Side-chain replacements in a minibinder against a bacterial methyltransferase

The starting design was a 78-residue minibinder that lay with its fourth helix along the target, a bacterial TylF/MycF/NovP-related O-methyltransferase. All structures and binding outcomes described here were computed, not measured.

Target sequence: MPFHPFLSKTKLYKLLKKLCKPFYIVYEYAEFVAFMAENKDKGEINDYYNNSATYKNRYKLHDKLLLELKNKTIFYYEFGVAEGAMIKNWSSINKIKESRFVGFDSFEGLPESWEDKKEGHFDQKGNFPDIDDDRVRFVKGWFQDSVYNTLLDCHFHEQCVFHLDADLFSSTLYVLFQISPKLKAKDILIFDEFSSHDHEFKAFEIFKQCTNDKWKFEFLGAVNNYRQVAFILK

Starting design: MTLKEKIEALKEAIKTAPDEEIVELIFEISEDEDGFNIEDEDKAVMRKAAKIFPGSYAKIKAQDLISKLERKLEREES

This is the structural model for those sequences.
């Protein structure tokens, strides 16, 4: 019996898929390990297997970049806002009148992967963060519903900072493709869950493959053992 | 365990415990905390990955969980 019809008739394809899944997951993690090893000696901020990692350390990476940009016009786009702590941090330090800060979130919560949970977990119940700054704007809705149309009216002629805190593979990849026509030299990408190797890391790797390495992303730094990672476009 | 106690247990385990104990602590905390459940199939794969990548996989996954719990704690305290 040929291999293909044998699999279909006996439903062995279900068992074969299940047996192969562990090897695929191990391979995906090995790709992330290789990424960390290749970059471990780059940048001023680089947490490579640091036992003292904590979520508050994300400010070390953001503040380094932000302090370098505090006196420049920037357009800051945050995908995944939650309580708005980071968009507030950026907008409170860069006081340039022409700078703009746009946060995208459902503001409700999402169905999640094996590490995440049921719909509504961590949601903000549709409320926006309270930031008293006319330069700051929030866009409510799922990225598929909100990002395309909003970006048509946004600014990209100065240096952009794209903060991807989307968590999931599909959301991250969608955002990457939505911003891709606007990407240019000196723009910065910051990922918040890059060490979720099957989500943000994987999405970025696939994005680069799908665009045939059109852009050169230079590693800027990492904190929390490559959970937060930043790149600059060349 | 409170959220703070879960976070501190994970941080201590990263410093002092073997990878196998770190992985089992991840599972225990994930079952106790709403929104973090891990399927049994995925647990088996995670145990294997922790053995293949000693000093790496268990630590990275524990720190990912720490970050998510700390994010949750910040929300509850704000």
């Amino acid at each position: 019996m040929p291999f293909h019809p044998f699999l279909s008739k006996t439903k062995l394809y279900k068992l074969l898929k299940k047996l192969c899944k562990p090897f695929y997951i191990v391979y995906e993690y090995a790709e992330f390990v290789a990424f960390m090893a290749e970059n471990k000696d780059k940048g001023e901020i680089n947490d490579y297997y640091n036992n003292s990692a904590t979520y508050k350390n994300r400010y070390k990476l953001h503040d380094k970049l932000l302090l370098e940009l505090k006196n420049k016009t920037i357009f800051y786009y945050e995908f995944g806002v939650a309580e708005g702590a980071m968009i507030k941090n950026w907008s409170s330090i860069n006081k340039i009148k022409e700078s703009r800060f746009v946060g995208f979130d459902s503001f409700e919560g999402l169905p999640e992967s094996w590490e995440d949970k049921k719909e509504g977990h961590f949601d903000q119940k549709g409320n926006f963060p309270d930031i008293d700054d006319d330069r700051v704007r929030f866009v409510k809705g799922w990225f598929q519903d909100s990002v395309y149309n909003t970006l048509l009216d946004c600014h990209f002629h100065e240096q952009c900072v794209f903060h991807l805190d989307a968590d999931l593979f599909s959301s991250t990849l969608y955002v990457l493709f939505q911003i891709s026509p606007k990407l240019k030299a000196k723009d910065i990408l910051i990922f918040d869950e890059f060490s979720s190797h099957d989500h943000e890391f994987k999405a970025f790797e696939i994005f680069k493959q799908c665009t045939n390495d059109k852009w050169k992303f230079e590693f800027l730094g990492a904190v929390n053992n490559y959970r937060q990672v930043a790149f600059i476009l060349k | 365990m409170t959220l703070k106690e879960k976070i501190e247990a994970l941080k201590e385990a990263i410093k002092t415990a073997p990878d196998e104990e770190i992985v089992e602590l991840i599972f225990e905390i994930s079952e106790d905390e709403d929104g973090f459940n891990i399927e049994d199939e995925d647990k088996a794969v995670m145990r294997k990955a922790a053995k293949i990548f000693p000093g790496s996989y268990a630590k990275i996954k524990a720190q990912d969980l720490i970050s998510k719990l700390e994010r949750k704690l910040e929300r509850e305290e704000s």

Binder V45, I52, F53, Y57 and I60 packed against a largely nonpolar target stretch from P22 to M36. Further along helix 4, binder D64, S67 and E70 met target S195, R227, T54 and Y55, and binder R71 reached the target's acidic D165, D192 and E193. Each design was made from the running best and compared with it.

With I38->V + K68->M, predicted association with the target deteriorated sharply. Binder loop residue I38 had made no steady contact, and K68 in helix 4 had only grazed target E193 and R227. The variant could not be placed reliably, which these sparse contacts did not explain.

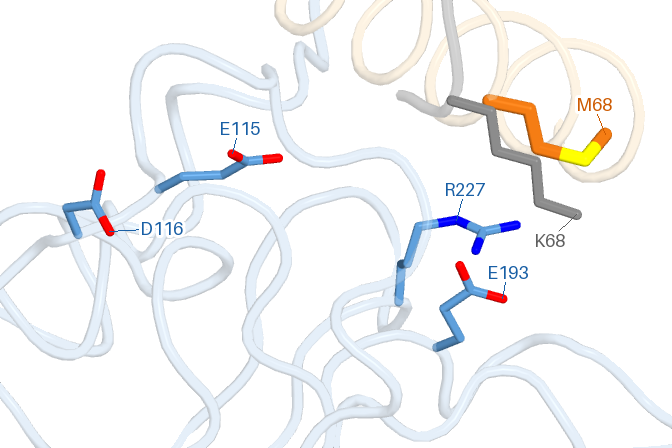
K68->M near target E193 and R227, with the old side chain gray, the new one orange and target residues blue. Dashes in these pictures mark polar contacts in a single prediction; the text follows the consensus of the predictions, so the two can differ.

D64->N + S67->E left predicted binding about as it was. Binder N64 traded the salt bridge to target R227 for a hydrogen bond and added another to the backbone of target S195. Binder E67 now paired with that arginine, while binder E74 lost its salt bridge to target R58. Gains and losses may have cancelled, and the starting design was kept.

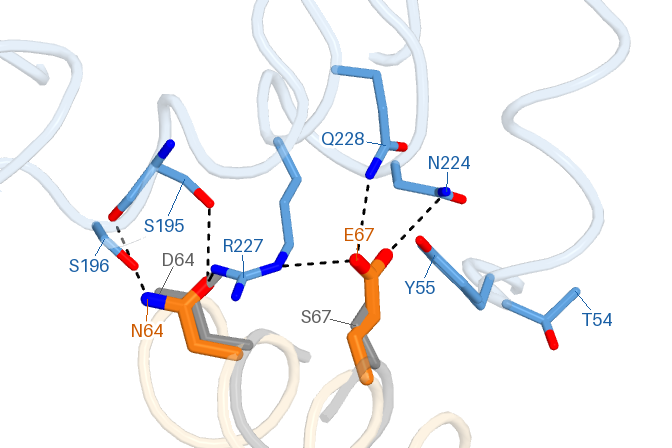
S67->E and D64->N beside target Y55, S195 and R227.

On acquiring N37->L + S67->M, the binder was predicted to form a more stable complex. Its loop position 37 made no steady contact in either form. M67 gave up serine's hydrogen bond to target R227 but packed against target A53, T54 and N224 as well as Y55 and R227. The long, flexible side chain probably filled this site better, although neither replacement was tested alone. This design became the running best.

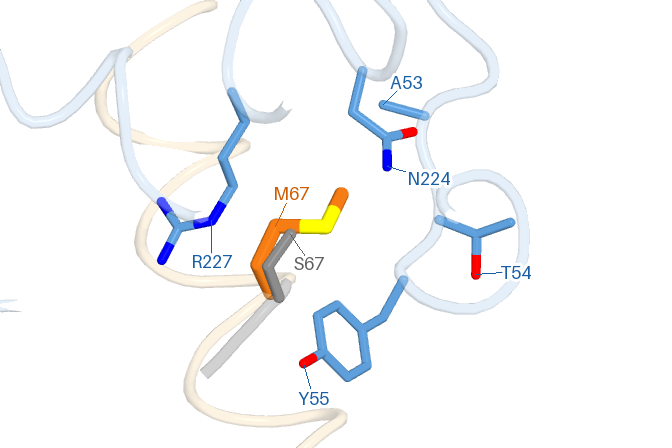
S67->M among target A53, T54, Y55, N224 and R227.

Predicted binding after S56->Q + K72->H deteriorated greatly. S56, in the loop before binder helix 4, had hydrogen-bonded to target Y29 and Y49. Glutamine reached target V33 but kept only the bond to Y49, and binder I60 shifted from target Y49 to M36, suggesting a poorer fit for the longer residue. Binder position 72 had no steady contact before or after.

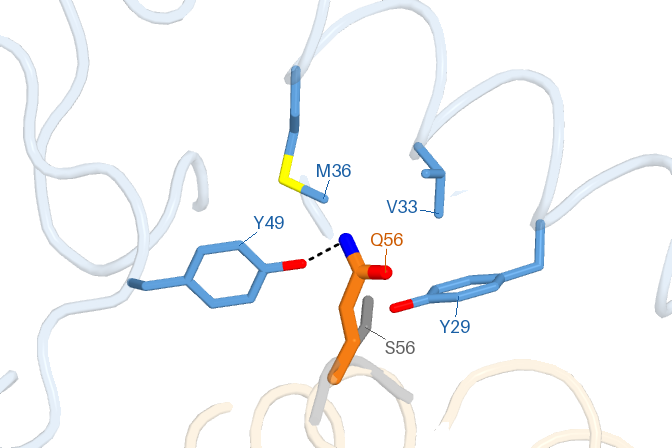
S56->Q beside target Y29, V33 and Y49.

When the binder was modified by M67->T + E70->H, its predicted affinity fell steeply, and no dependable pose emerged. Threonine was probably too short to reproduce methionine's packing. Histidine may also have disrupted the hydrogen bonds from binder E70 to target T54 and the backbone of target Y55.

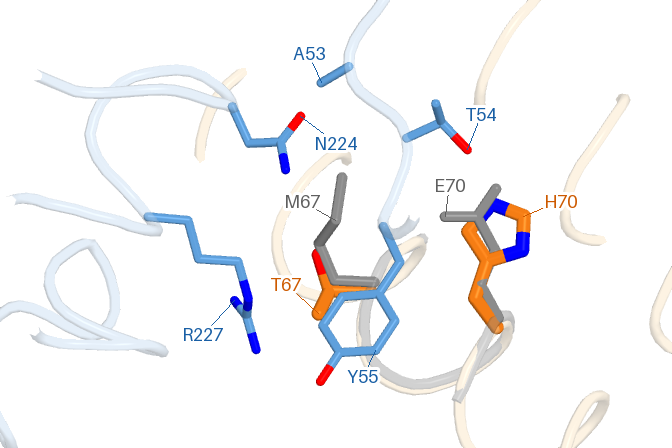
M67->T and E70->H laid onto the earlier design's pose, near target T54, Y55 and R227.

Carrying I60->F + M67->E, the binder was predicted to bind far less readily. Binder F60 left target Y49 for F32 and S195, while E67 gained a salt bridge to target R227 but lost packing on A53, T54 and N224. Binder D64 also lost its bond to target S195. Glutamate at 67 had been tolerated earlier, but there it displaced serine and had a different partner replacement.

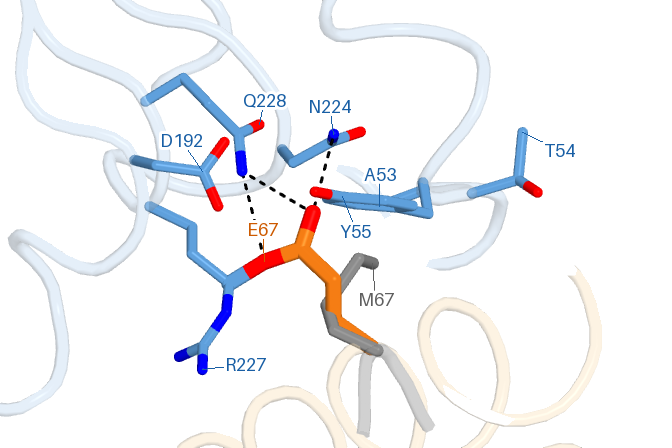
M67->E near target Y55, R227 and Q228.

With S56->A + E74->Q, modelled association weakened greatly, leaving no trustworthy pose. Alanine lacked the hydroxyl through which binder S56 could bond to target Y29 and Y49, a plausible cause. Glutamine removed a charge near target R58, although binder E74 made only slight contact there in the running best.

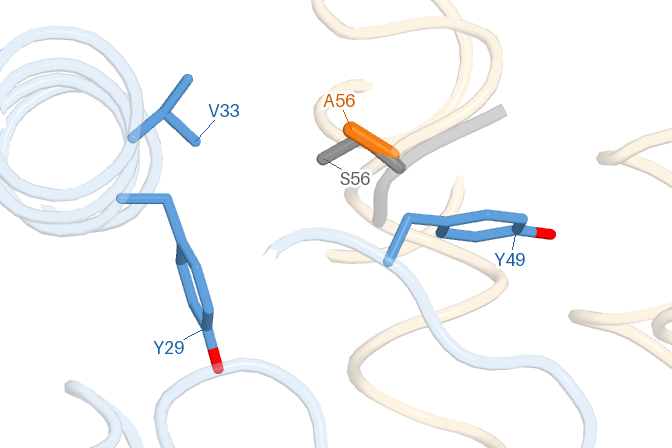
S56->A beside target Y29, V33 and Y49.

K48->F + D64->N boosted predicted binding. K48 in binder helix 3 had made no steady contact, whereas phenylalanine packed on target P22, F23 and V26. Binder N64 again exchanged a salt bridge for hydrogen bonds and packed on target S195 and R227, while binder R75 lost contact with target F122. Covering the nonpolar patch was a likely benefit, but its share could not be separated from that of N64. Both replacements joined the running best.

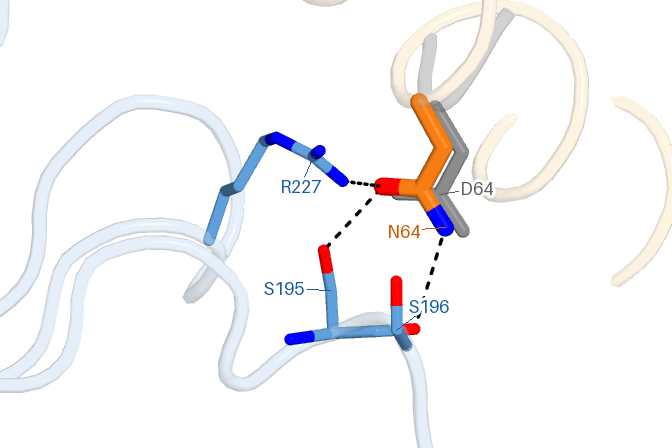
D64->N beside target S195, S196 and R227.

With I60->V + R71->N in the binder, the complex was expected to be much less stable. The shorter valine only brushed target Y29 and Y49, where isoleucine had packed. Neutral N71 still touched target Y55 but lost the hydrogen bond to it and the salt bridges to target D165 and D192. Binder K61 and E74 also lost polar contacts, so the interface appeared to loosen in several places.

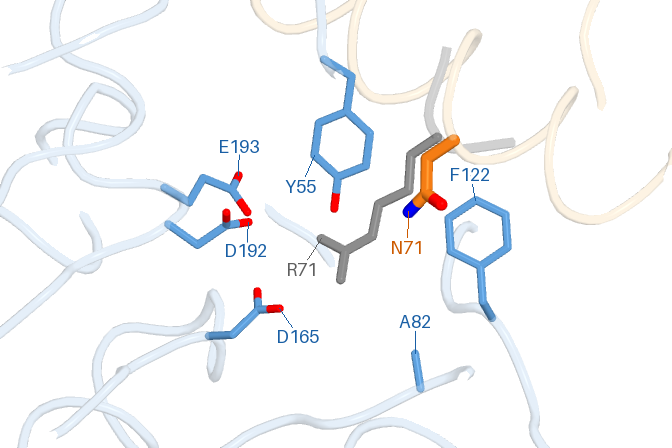
R71->N near target Y55, D165, D192 and E193.

Computed binding after N64->W + E70->K deteriorated severely, and the binder had no reliable placement. Tryptophan was probably too bulky to take over asparagine's hydrogen bonds with target S195 and R227. Lysine reversed the charge at binder position 70 and could not accept hydrogen bonds as glutamate did.

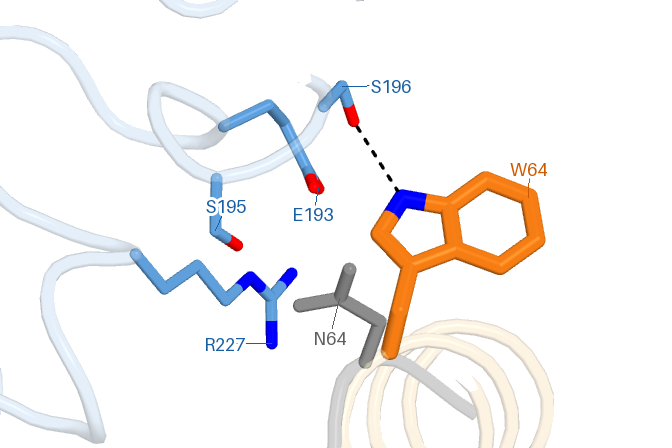
N64->W near target E193, S195 and R227.

Through K11->R + M67->W, predicted affinity dropped a long way. R11 in binder helix 1 gained a hydrogen bond to target T54, but W67 retained only target Y55 and R227 of methionine's partners. Binder S56 and I60 both lost hold of target Y49, suggesting that the rigid ring disturbed how the helix sat.

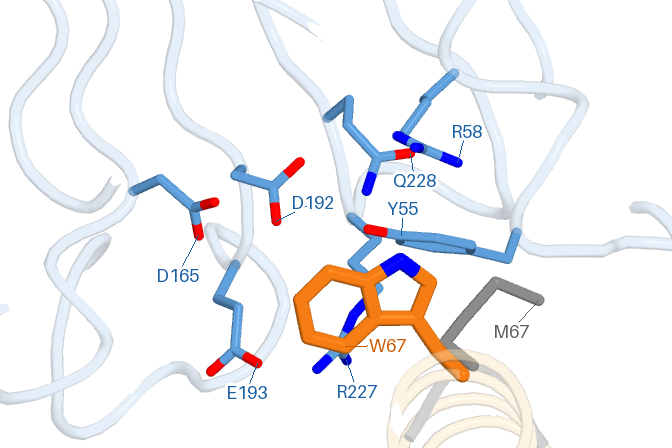
M67->W near target Y55, E193 and R227.

Given V45->A + E70->F, the binder was predicted to engage the target much less readily. A45 in binder helix 3 kept target P22 and touched K21 but lost I25. Binder F70 still packed on target Y55 without any of glutamate's hydrogen bonds, suggesting that packing alone was a poor substitute. Binder E74 also came near the like-charged target E83.

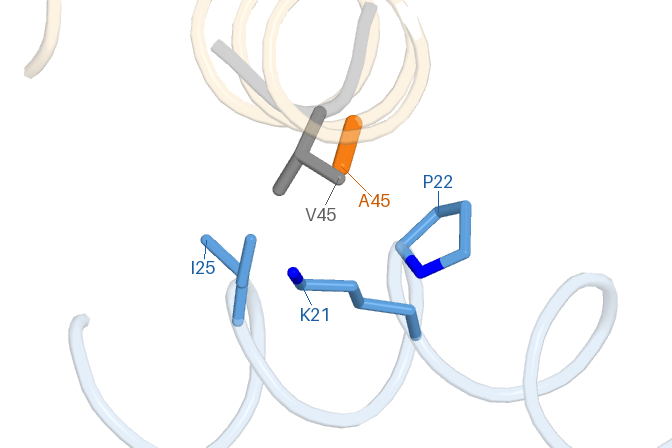
V45->A beside target K21, P22 and I25.

With F53->Y + R71->K, predicted association held about level. Binder Y53 preserved the loop's packing on target V26, Y29 and A30 and added a hydrogen bond to the V26 backbone. Binder K71 lost the hydrogen bond to target Y55 but paired with target D165, D167, D192 and E193. Retaining a ring and a positive charge apparently sufficed, though neither replacement was carried forward.

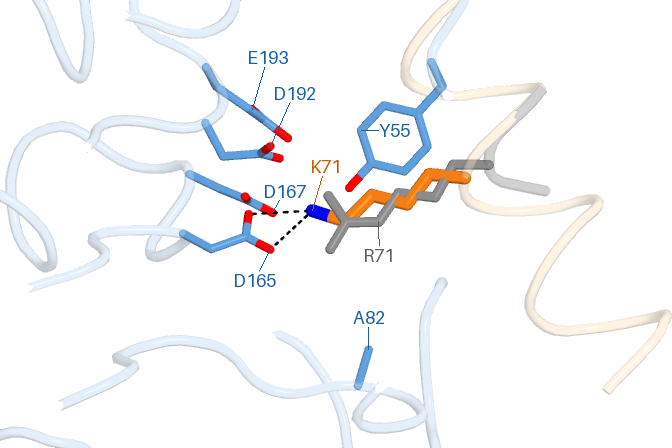
R71->K among target Y55, D165, D167, D192 and E193.

I60->F + R75->M reduced predicted binding. Binder F60 again abandoned target Y49 for F32 and S195, and binder N64 lost its packing on target S195 and R227, perhaps through crowding. M75, late in binder helix 4, still packed on target E83 but offered that acid no positive charge.

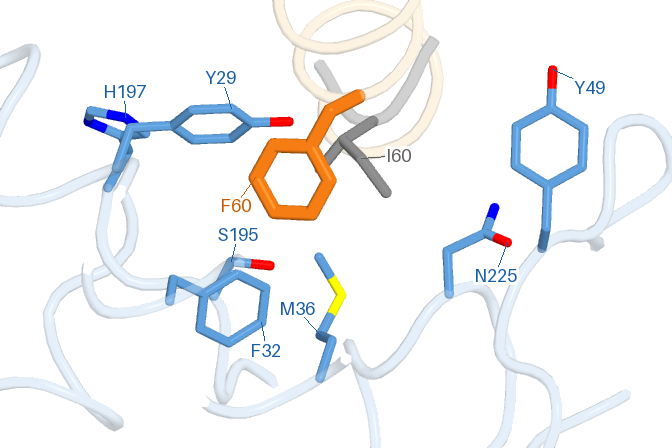
I60->F among target Y29, F32, Y49 and S195.

Once the binder acquired K59->G + E70->K, the modelled complex was far less stable and its pose uncertain. Binder K59 had only skimmed target N51, but glycine may have destabilized helix 4. Lysine at 70 again removed the carboxylate that had bonded to target T54 and Y55.

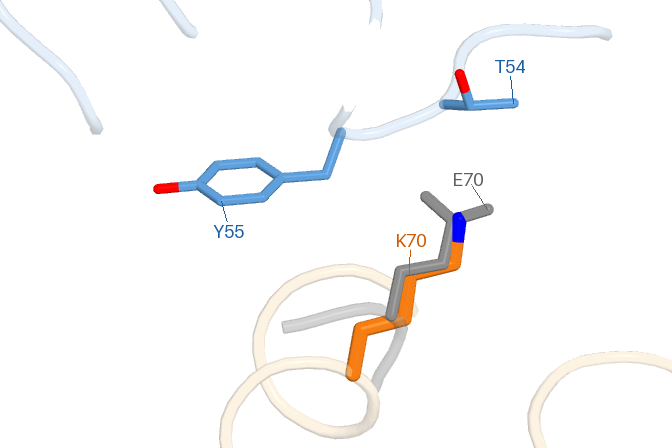
E70->K beside target T54 and Y55.

Predicted binding after F53->W + E70->N declined steeply, with no credible pose. The site on target V26, Y29 and A30 had accepted phenylalanine and tyrosine, but tryptophan may have been too wide. Binder N70, although polar, was uncharged and perhaps too short to reach target T54 and Y55.

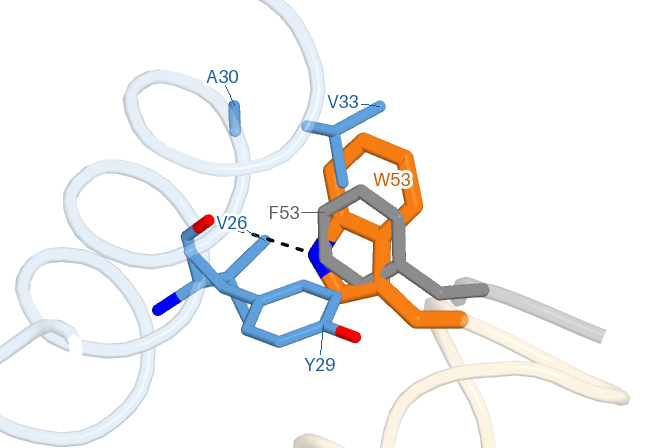
F53->W near target V26, Y29, A30 and V33.

With the binder modified by I14->T + Y57->V, computed affinity fell sharply, and the pose could not be established. I14 in binder helix 1 had made only marginal contact with target N51, whereas Y57 at the start of helix 4 had packed on target Y29. Losing that ring may have mattered, as may the poorer helix-forming tendency of the new residues.

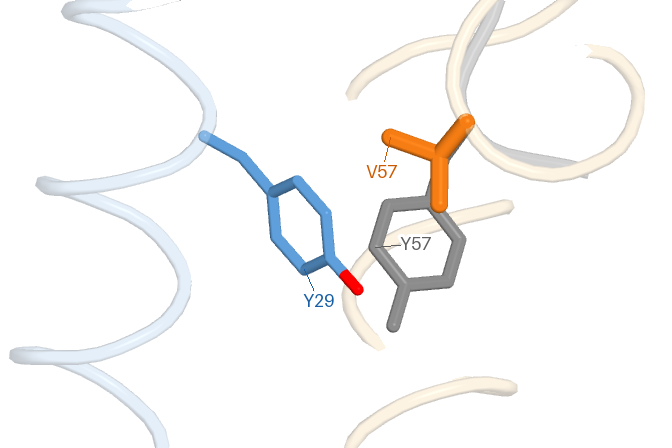
Y57->V beside target Y29.

The best design overall carried N37->L + K48->F + D64->N + S67->M. It was predicted to bind far better than the starting design, with a confidently modelled interface.

Final design: MTLKEKIEALKEAIKTAPDEEIVELIFEISEDEDGFLIEDEDKAVMRFAAKIFPGSYAKIKAQNLIMKLERKLEREES

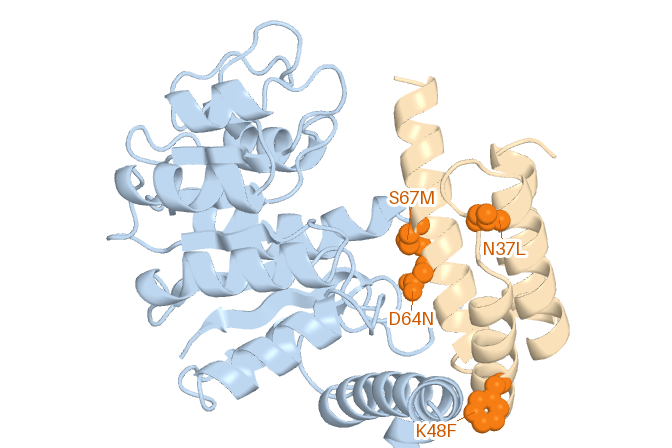
The whole final complex, with the target pale blue, the binder pale orange and side chains that differ from the start as orange spheres.

Because replacements always came in pairs, preferences at single positions remained inferences. Against the target's P22 to A30 stretch, the predictions favored nonpolar cover from binder V45 and F48, phenylalanine or tyrosine at 53, and Y57. Beside target Y29 and Y49, they favored the small hydrogen-bonding S56 and the medium-sized I60. Further along helix 4, they favored N64 at target S195 and R227, flexible M67 between target Y55 and R227, E70 bonding to target T54 and Y55, and arginine or lysine at 71 facing the target's acidic cluster.

The predictions argued against tryptophan at binder positions 53, 64 or 67, a larger or smaller residue at 56 or 60, glycine within helix 4, and loss of the charge at 71. The most consistent warning concerned binder E70, since every design that replaced it was predicted to bind far worse.